# Antibody variants against the RNase P protein of Clostridium perfringens

The target is the protein component of *Clostridium perfringens* ribonuclease P, the enzyme that trims precursor tRNAs. Its site combines a partly hydrophobic helical face, loops bearing acidic side chains, and the N-terminus.

Target: MLLSLRKNNEFRTVYRRGKSYANDLLVLYVYPNRKNVTKDGERFNKVGVSVSKKVGKSVVRSRVKRLILENYRLNSSELKEGYDFVFIARVAINGKDFKQVGKAMNNLIKKAGLRDNEKIVHSND

Starting antibody Fv: VH: QVQLQESGPGLVKPSQTLSLTCSFSGFSQKFSKIPVGWIRQPSGKGLEWLAYIFRKTDKGYNPSLKSRLTISKDTSKNQVSLKITSVTAADTAVYFCARMLGLIFDYWGQGTLVTVSS VL: DIQMTQSTSSLSASVGDRVTITCRASQRIYNYLAWYQQKPGKAVKLLIYYASVLQSGVPSRFSGSGSGTDYTLTISSLQQEDFATYFCQQSKTLPLTFGQGTKLEIK

Predicted complex (target, then binder):
């Protein structure tokens, strides 16, 4: 259901070639990746999360990573497809709750134009 | 107006295949991108998750029902289908479909009762 | 698999009471927990997700708390319409699993 960036090379490509957007809690890198397609032609996204030691100790970093990933998961079905995303936690995120991280994430998703805004003809047929 | 509607046979004989359909209307999201799950509830008992489908290929099943389950999505009809093979009385339940938000169920249908009886 | 236990199957209370329903997971679930309300003849309704986040449209008298393996749903001032069965669900890993339910009866 959730697909993750795993390799350092994948993160490096996103940082080098992607576009970045930021607010006080998060930085978002967005890279269109043509390889993000299944054998059946369905496009998909991958996500990576980076939480540096400056944010806090291991327990804090794990909590921050979970907050980011769960907020992303709640947004993931509404996003445009075929991208690699990297979310980078900024120091100010320490101590924020689920809704505060969610608001910061939605702000970046909007700035990046990532929501699928296709006009949907209502289909009751 | 947003609606999910389950449809099923009502009565199924043991050993047959139970077929269920969930119909969607009124959602602003593109149907192909709406994640859907199936949950059932035997009379007077708790809820049991059965399956999910996000797209046509991103799907999963409760291992307790093993290979008896098949979930599929028909975007031309805005429908999700669930089949359960080789049914027994233990499969008697109210069956719900629900929209998923991550791994939680944020909007549910009314449910449809299926009774397995000879 | 993660088992979810609601040790109280039925609970009686009066309108205006503060009510607490508990849920225990067989292992740590890191706040990946949701609460649902089920009334006869009605669709199941999501109340709380991520242990403590109130779903849009749910009255503020509902709240969730807990951590680790132990979680609670609290209704701060019970209303007539809160008569229902309440289920917890872990959302950490597949298979998704529910508690057995707690039926809330109004005296």
């Amino acid at each position: 259901m959730l697909l993750s960036l795993r390799k350092n090379n994948e993160f490096r490509t996103v940082y080098r070639r992607g576009k970045s957007y930021a607010n006080d809690l998060l930085v978002l890198y967005v890279y269109p990746n043509r390889k993000n397609v299944t054998k059946d032609g369905e496009r998909f996204n991958k996500v990576g999360v980076s939480v540096s030691k400056k944010v806090g100790k291991s327990v804090v970093r794990s909590r921050v990573k979970r907050l980011i990933l769960e907020n992303y998961r709640l947004n993931s079905s509404e996003l445009k497809e075929g991208y690699d995303f990297v979310f980078i936690a900024r120091v100010a995120i320490n101590g924020k709750d689920f809704k505060q991280v969610g608001k910061a994430m939605n702000n970046l998703i909007k700035k990046a134009g990532l929501r699928d805004n296709e006009k949907i003809v209502h289909s009751n047929d | 107006q947003v609606q999910l509607q389950e449809s099923g046979p009502g009565l199924v004989k043991p050993s047959q295949t139970l077929s269920l359909t969930c119909s969607f209307s009124g959602f602003s999201q593109k149907f192909s991108k709406i994640p859907v799950g199936w949950i059932r509830q035997p009379s007077g008992k708790g809820l049991e998750w059965l399956a999910y489908i996000f797209r046509k290929t991103d799907k999963g099943y409760n291992p307790s029902l093993k290979s008896r389950l098949t979930i599929s999505k028909d975007t031309s009809k805005n429908q999700v289908s669930l089949k359960i093979t080789s049914v027994t009385a233990a499969d008697t339940a109210v069956y719900f479909c629900a929209r998923m938000l991550g791994l939680i169920f944020d909007y549910w249908g009314q449910g449809t009762l299926v009774t397995v009886s000879s | 698999d993660i088992q979810m236990t609601q040790s109280t199957s039925s609970l009686s209370a009066s309108v205006g009471d503060r009510v607490t329903i508990t849920c225990r997971a067989s292992q740590r679930i890191y706040n990946y927990l949701a609460w649902y309300q089920q009334k006869p003849g009605k669709a199941v309704k999501l109340l709380i997700y991520y242990a403590s986040v109130l779903q849009s449209g749910v009255p503020s008298r509902f709240s969730g708390s807990g951590s680790g393996t132990d979680y609670t749903l609290t209704i701060s001032s019970l209303q007539q319409e809160d008569f229902a069965t309440y289920f917890c669900q872990q959302s950490k890993t597949l298979p998704l699993t529910f508690g057995q339910g707690t039926k809330l009866e109004i005296k």

H: and L: mark the binder's heavy and light chains, and unprefixed residues are the target's. Numbering is sequential along each chain. All structures and outcomes here are computed rather than measured, so real binding may differ.

## H:Ser28Trp

H:Ser28, in CDR-H1, grazes Ile120. With tryptophan here, predicted binding is on par with the starting design, which remains the reference for comparison. The tryptophan lies along Lys119 through His122 and forms backbone hydrogen bonds with Ile120 and Val121. Contacts lost elsewhere, at Met1 and Glu70, may offset these.

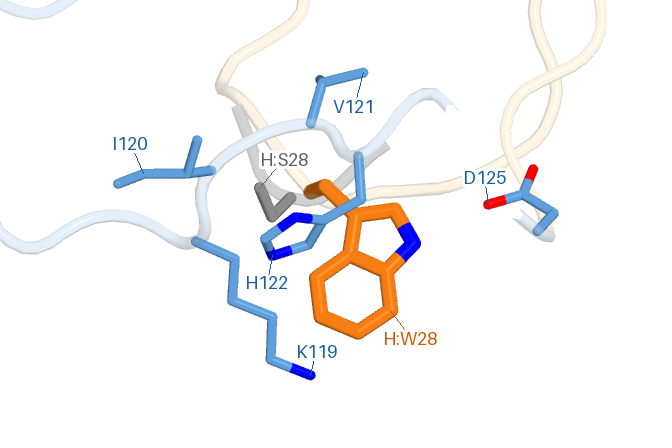
H:Ser28Trp near Lys119 through His122, with the old side chain gray, the new one orange and target residues blue. These views use one predicted model apiece and draw its polar contacts as dashes; a bond that most other predictions lack is treated as absent in the text.

## H:Asp58Asn

H:Asp58, in CDR-H2, only brushes Met1. The swap's predicted effect on binding is positive, and this mutant becomes the reference. Asparagine rests against Met1 and hydrogen-bonds to its backbone, probably because the amide offers a donor that aspartate lacks.

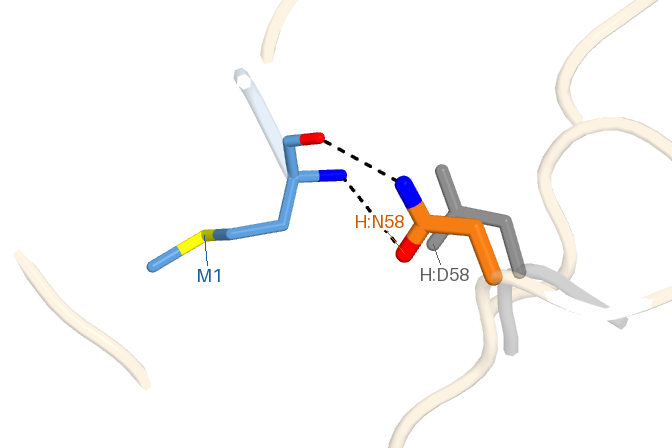
H:Asp58Asn beside Met1.

## H:Arg55Lys

H:Arg55, in CDR-H2, lies against Glu42 and forms a salt bridge with Glu81. The lysine mutant is modelled as an equivalent binder, so the reference stands. Lysine keeps both interactions and hydrogen-bonds to the Arg43 backbone, suggesting that either positive side chain suits this acidic patch.

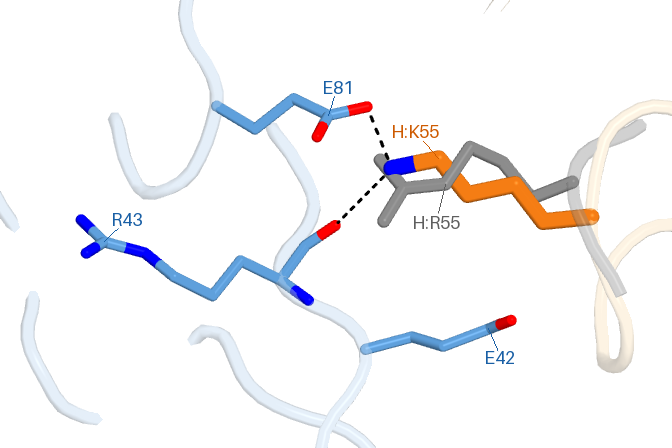
H:Arg55Lys among Glu42, Arg43 and Glu81.

## H:Leu103Trp + L:Leu94Val

Consider swaps at H:Leu103 in CDR-H3, which skims Arg73, and L:Leu94 in CDR-L3, which rests on Met1. Predicted affinity is greatly lowered, and both are dropped. No reliable bound arrangement emerges, so contacts cannot explain the loss. Tryptophan may crowd the interface, but neither swap is tested alone.

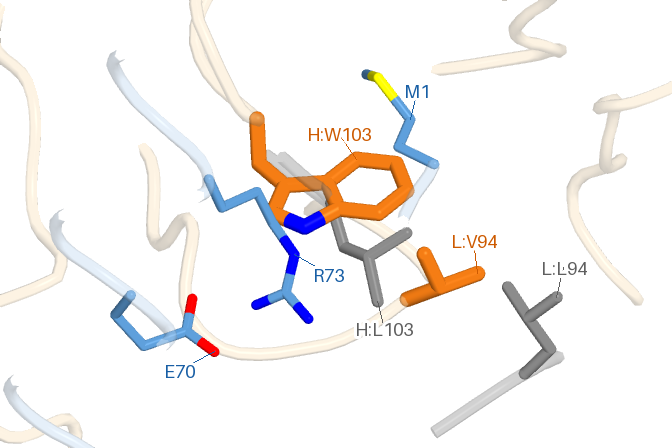
H:Leu103Trp + L:Leu94Val with Met1, Glu70 and Arg73.

## L:Tyr30Asn

L:Tyr30, in CDR-L1, leans on Arg66. Asparagine here is predicted to give a poorer binder and is not kept. It still reaches Arg66, but a small amide probably covers the long arginine side chain less well than an aromatic ring does.

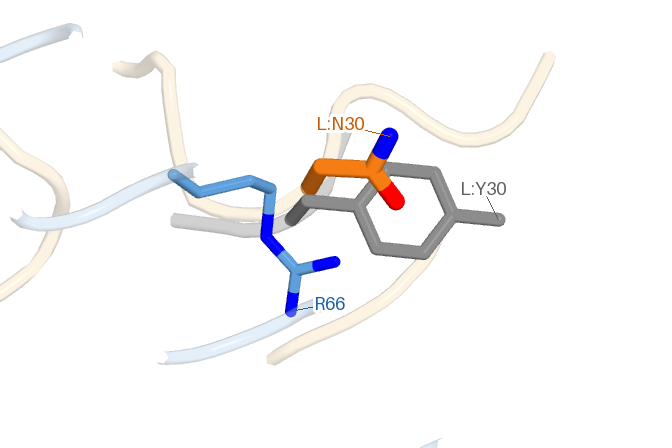
L:Tyr30Asn beside Arg66.

## H:Lys33Ser + H:Tyr52Leu

H:Lys33, in CDR-H1, hydrogen-bonds to the Leu79 backbone and forms salt bridges with Glu81 and Asp116. H:Tyr52, in CDR-H2, touches Met1. The computed effect of the pair is strongly negative, and the reference stays. The complex cannot be placed with confidence. Serine lacks lysine's reach and charge, a plausible cause, though losing the tyrosine ring may also matter.

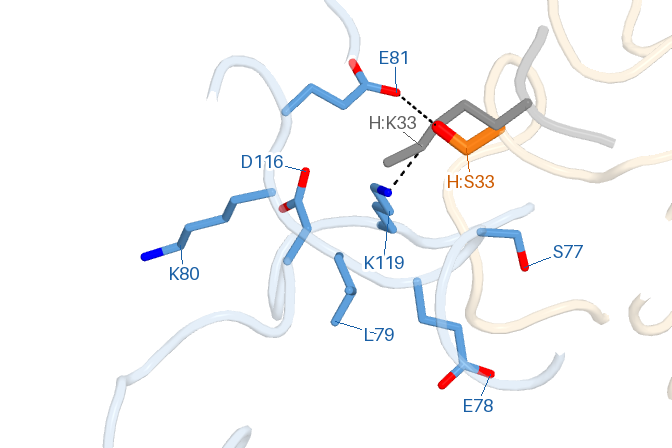
H:Lys33Ser with Leu79, Glu81 and Asp116.

## H:Thr57Lys + L:Tyr30His

H:Thr57, in CDR-H2, hydrogen-bonds to Glu42, while L:Tyr30 contacts Arg66. Set against the reference, this mutant is a weaker predicted binder and is discarded. Lysine gains a salt bridge to Asp40 but holds Glu42 only through a backbone hydrogen bond, and histidine stays on Arg66. Losing the threonine hydroxyl, the tyrosine, or both may outweigh the new charge pair.

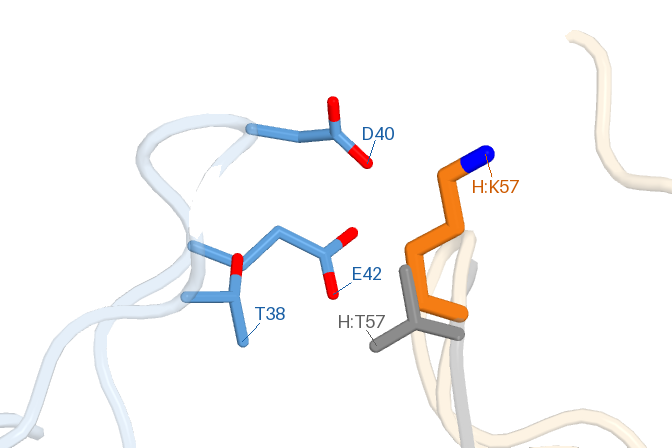
H:Thr57Lys near Thr38, Asp40 and Glu42.

## H:Gln29Leu + H:Arg55Lys

Take H:Gln29 in CDR-H1, which hydrogen-bonds to Ser77 and touches Glu78, together with H:Arg55, the partner of Glu42 and Glu81. Swapping both sharply lowers expected affinity, so the reference is unchanged. Leucine finds no lasting contact, the antibody shifts, and H:Lys33 loses its bond to Leu79, although H:Lys55 still pairs with Glu81. Since H:Arg55Lys alone is neutral, the likely cause is the leucine, by itself or in combination.

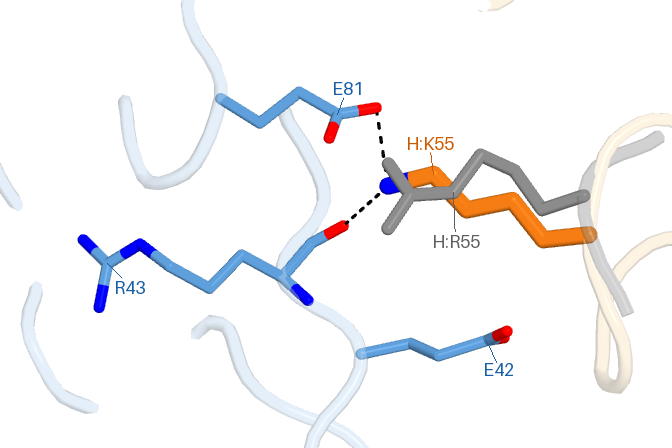
H:Arg55Lys in the double mutant, with Glu42, Arg43 and Glu81.

## H:Asn58Tyr

H:Asn58 touches Met1 and hydrogen-bonds to its backbone. The modelled effect of tyrosine on binding is strongly negative, so asparagine stays. The ring settles against Leu3 and Thr38 instead, while H:Lys33 loses its bonds to Leu79 and Glu81. Bulk here seems to disturb the wider heavy-chain interface.

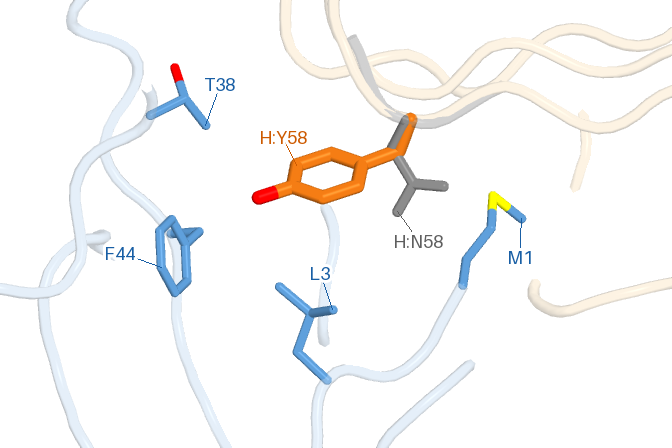
H:Asn58Tyr among Met1, Leu3, Thr38 and Phe44.

## H:Lys30Pro + L:Tyr32Asn

H:Lys30, in CDR-H1, has no persistent contact in the reference, while L:Tyr32, in CDR-L1, lies against Arg66 and Glu70. The pair is predicted to make a better binder, which becomes the reference. Proline also lacks a steady partner, and asparagine just grazes Glu70, so the contacts do not explain the gain. Proline might stiffen its loop, but the credit cannot be divided.

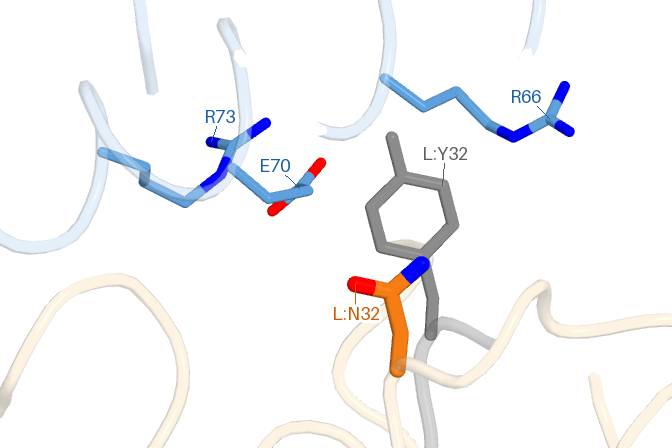
L:Tyr32Asn near Arg66, Glu70 and Arg73.

## H:Gly102Val + L:Leu94Pro

H:Gly102, in CDR-H3, lightly touches Arg73 and Leu74, and L:Leu94 contacts Met1. This mutant is computed to be a far weaker binder and is set aside. It yields no trustworthy complex to inspect. Valine may not fit so near the helix, or proline may distort CDR-L3.

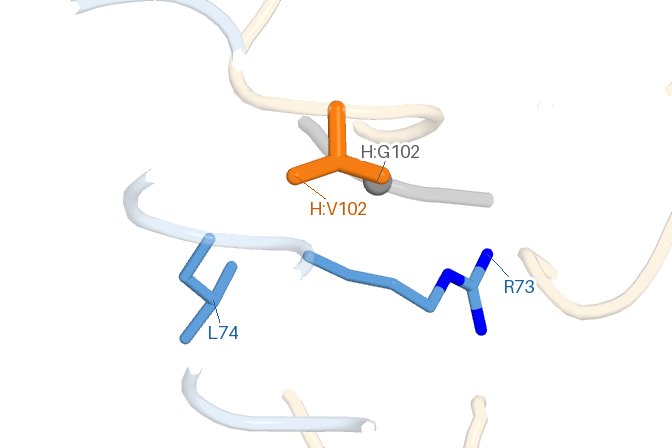
H:Gly102Val beside Arg73 and Leu74.

## H:Arg55Gln + L:Val53Tyr

Consider H:Arg55, now salt-bridged to both Glu42 and Glu81, and L:Val53 in CDR-L2, which meets Lys99. With both swapped, predicted affinity falls, and the reference holds. Glutamine offers only a hydrogen bond to Glu81, while tyrosine contacts Phe98 and Lys99 and bonds to the latter's backbone. The lost charge may cost more than the ring adds, though their effects are not separated.

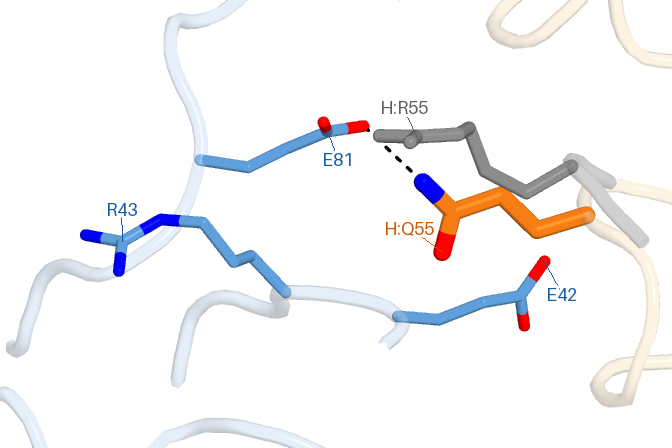
H:Arg55Gln with Glu42, Arg43 and Glu81.

## H:Arg55Lys + H:Thr57Ser

H:Arg55 pairs with Glu42 and Glu81, while H:Thr57 touches and hydrogen-bonds to Glu42. The predicted effect of these swaps is slightly positive, and both enter the reference. Lysine keeps the Glu81 salt bridge and trades the other for a hydrogen bond to the Arg43 backbone. Serine preserves the hydrogen bonds to Glu42. The slimmer pair may fit this loop a little better.

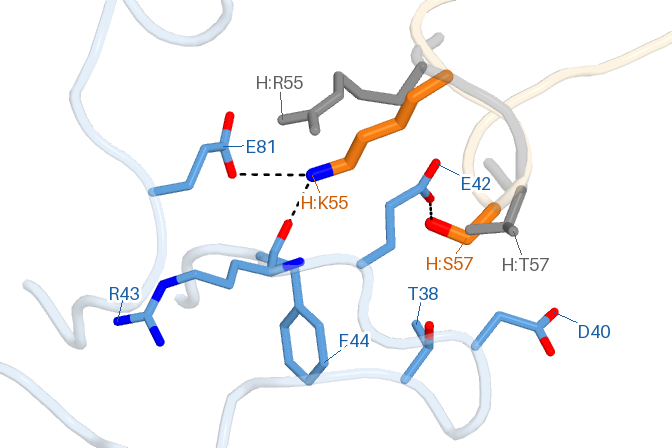
H:Arg55Lys + H:Thr57Ser near Asp40, Glu42, Arg43 and Glu81.

## H:Lys33Gln + L:Tyr30Gln

H:Lys33 bonds to the Leu79 backbone and pairs with Glu81, and L:Tyr30 rests on Arg66. The mutant is expected to bind more weakly than the reference and is not kept. H:Gln33 turns to Glu78 and Asp116, while L:Gln30 hydrogen-bonds to Arg66. These contacts apparently fail to replace the charge, the ring, or both.

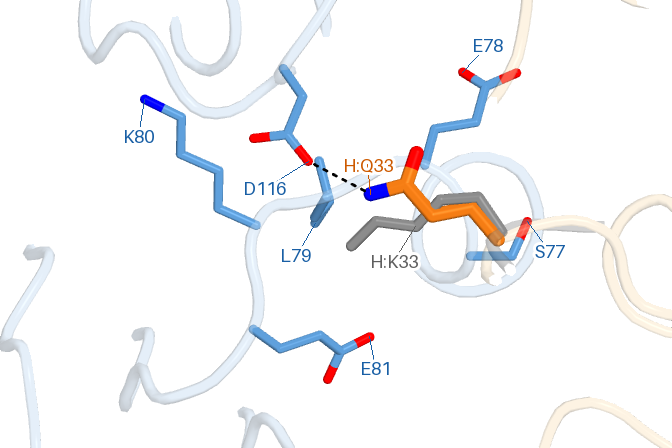
H:Lys33Gln among Glu78, Leu79, Glu81 and Asp116.

## H:Lys30Pro + H:Arg55Lys + H:Thr57Ser + H:Asp58Asn + L:Tyr32Asn

The best design overall carries these five swaps. It is predicted to bind far better than the starting design, with a confidently modelled interface.

Its sequence: VH: QVQLQESGPGLVKPSQTLSLTCSFSGFSQPFSKIPVGWIRQPSGKGLEWLAYIFKKSNKGYNPSLKSRLTISKDTSKNQVSLKITSVTAADTAVYFCARMLGLIFDYWGQGTLVTVSS VL: DIQMTQSTSSLSASVGDRVTITCRASQRIYNNLAWYQQKPGKAVKLLIYYASVLQSGVPSRFSGSGSGTDYTLTISSLQQEDFATYFCQQSKTLPLTFGQGTKLEIK

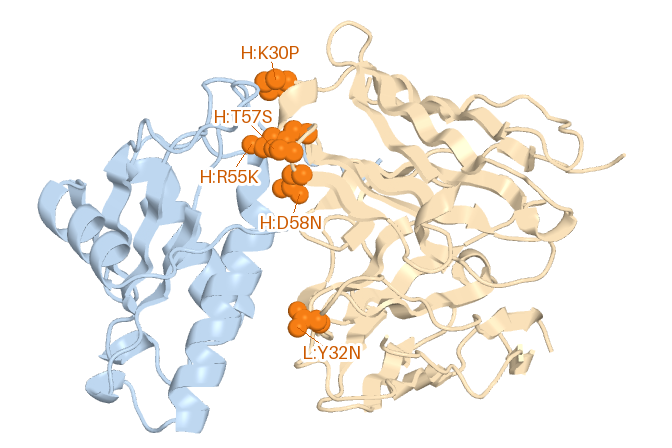
The whole complex, with the target pale blue, the binder pale orange and side chains that differ from the start as orange spheres.

## What this target wants

The predictions favor positive side chains facing Glu81: lysine at H:33, and lysine or arginine at H:55. Nearby they favor compact hydrogen-bonding residues, with serine or threonine at H:57 for Glu42 and asparagine at H:58 for the Met1 backbone. The H:58 preference is the clearest, since it rests on single swaps.

On the helical face, they favor tyrosine at L:30 against Arg66. H:Leu101, L:Tyr49 and L:Tyr50 cover the hydrophobic patch of Leu67, Leu74 and Phe98, though alternatives there are untested. Proline at H:30 and asparagine at L:32 are supported only as a pair.

The predictions argue against tyrosine at H:58, asparagine at L:30 and probably leucine at H:29. On the less direct evidence of paired swaps, they also disfavor removing the charge at H:33 or H:55, and enlarging H:102 or H:103 while replacing L:Leu94.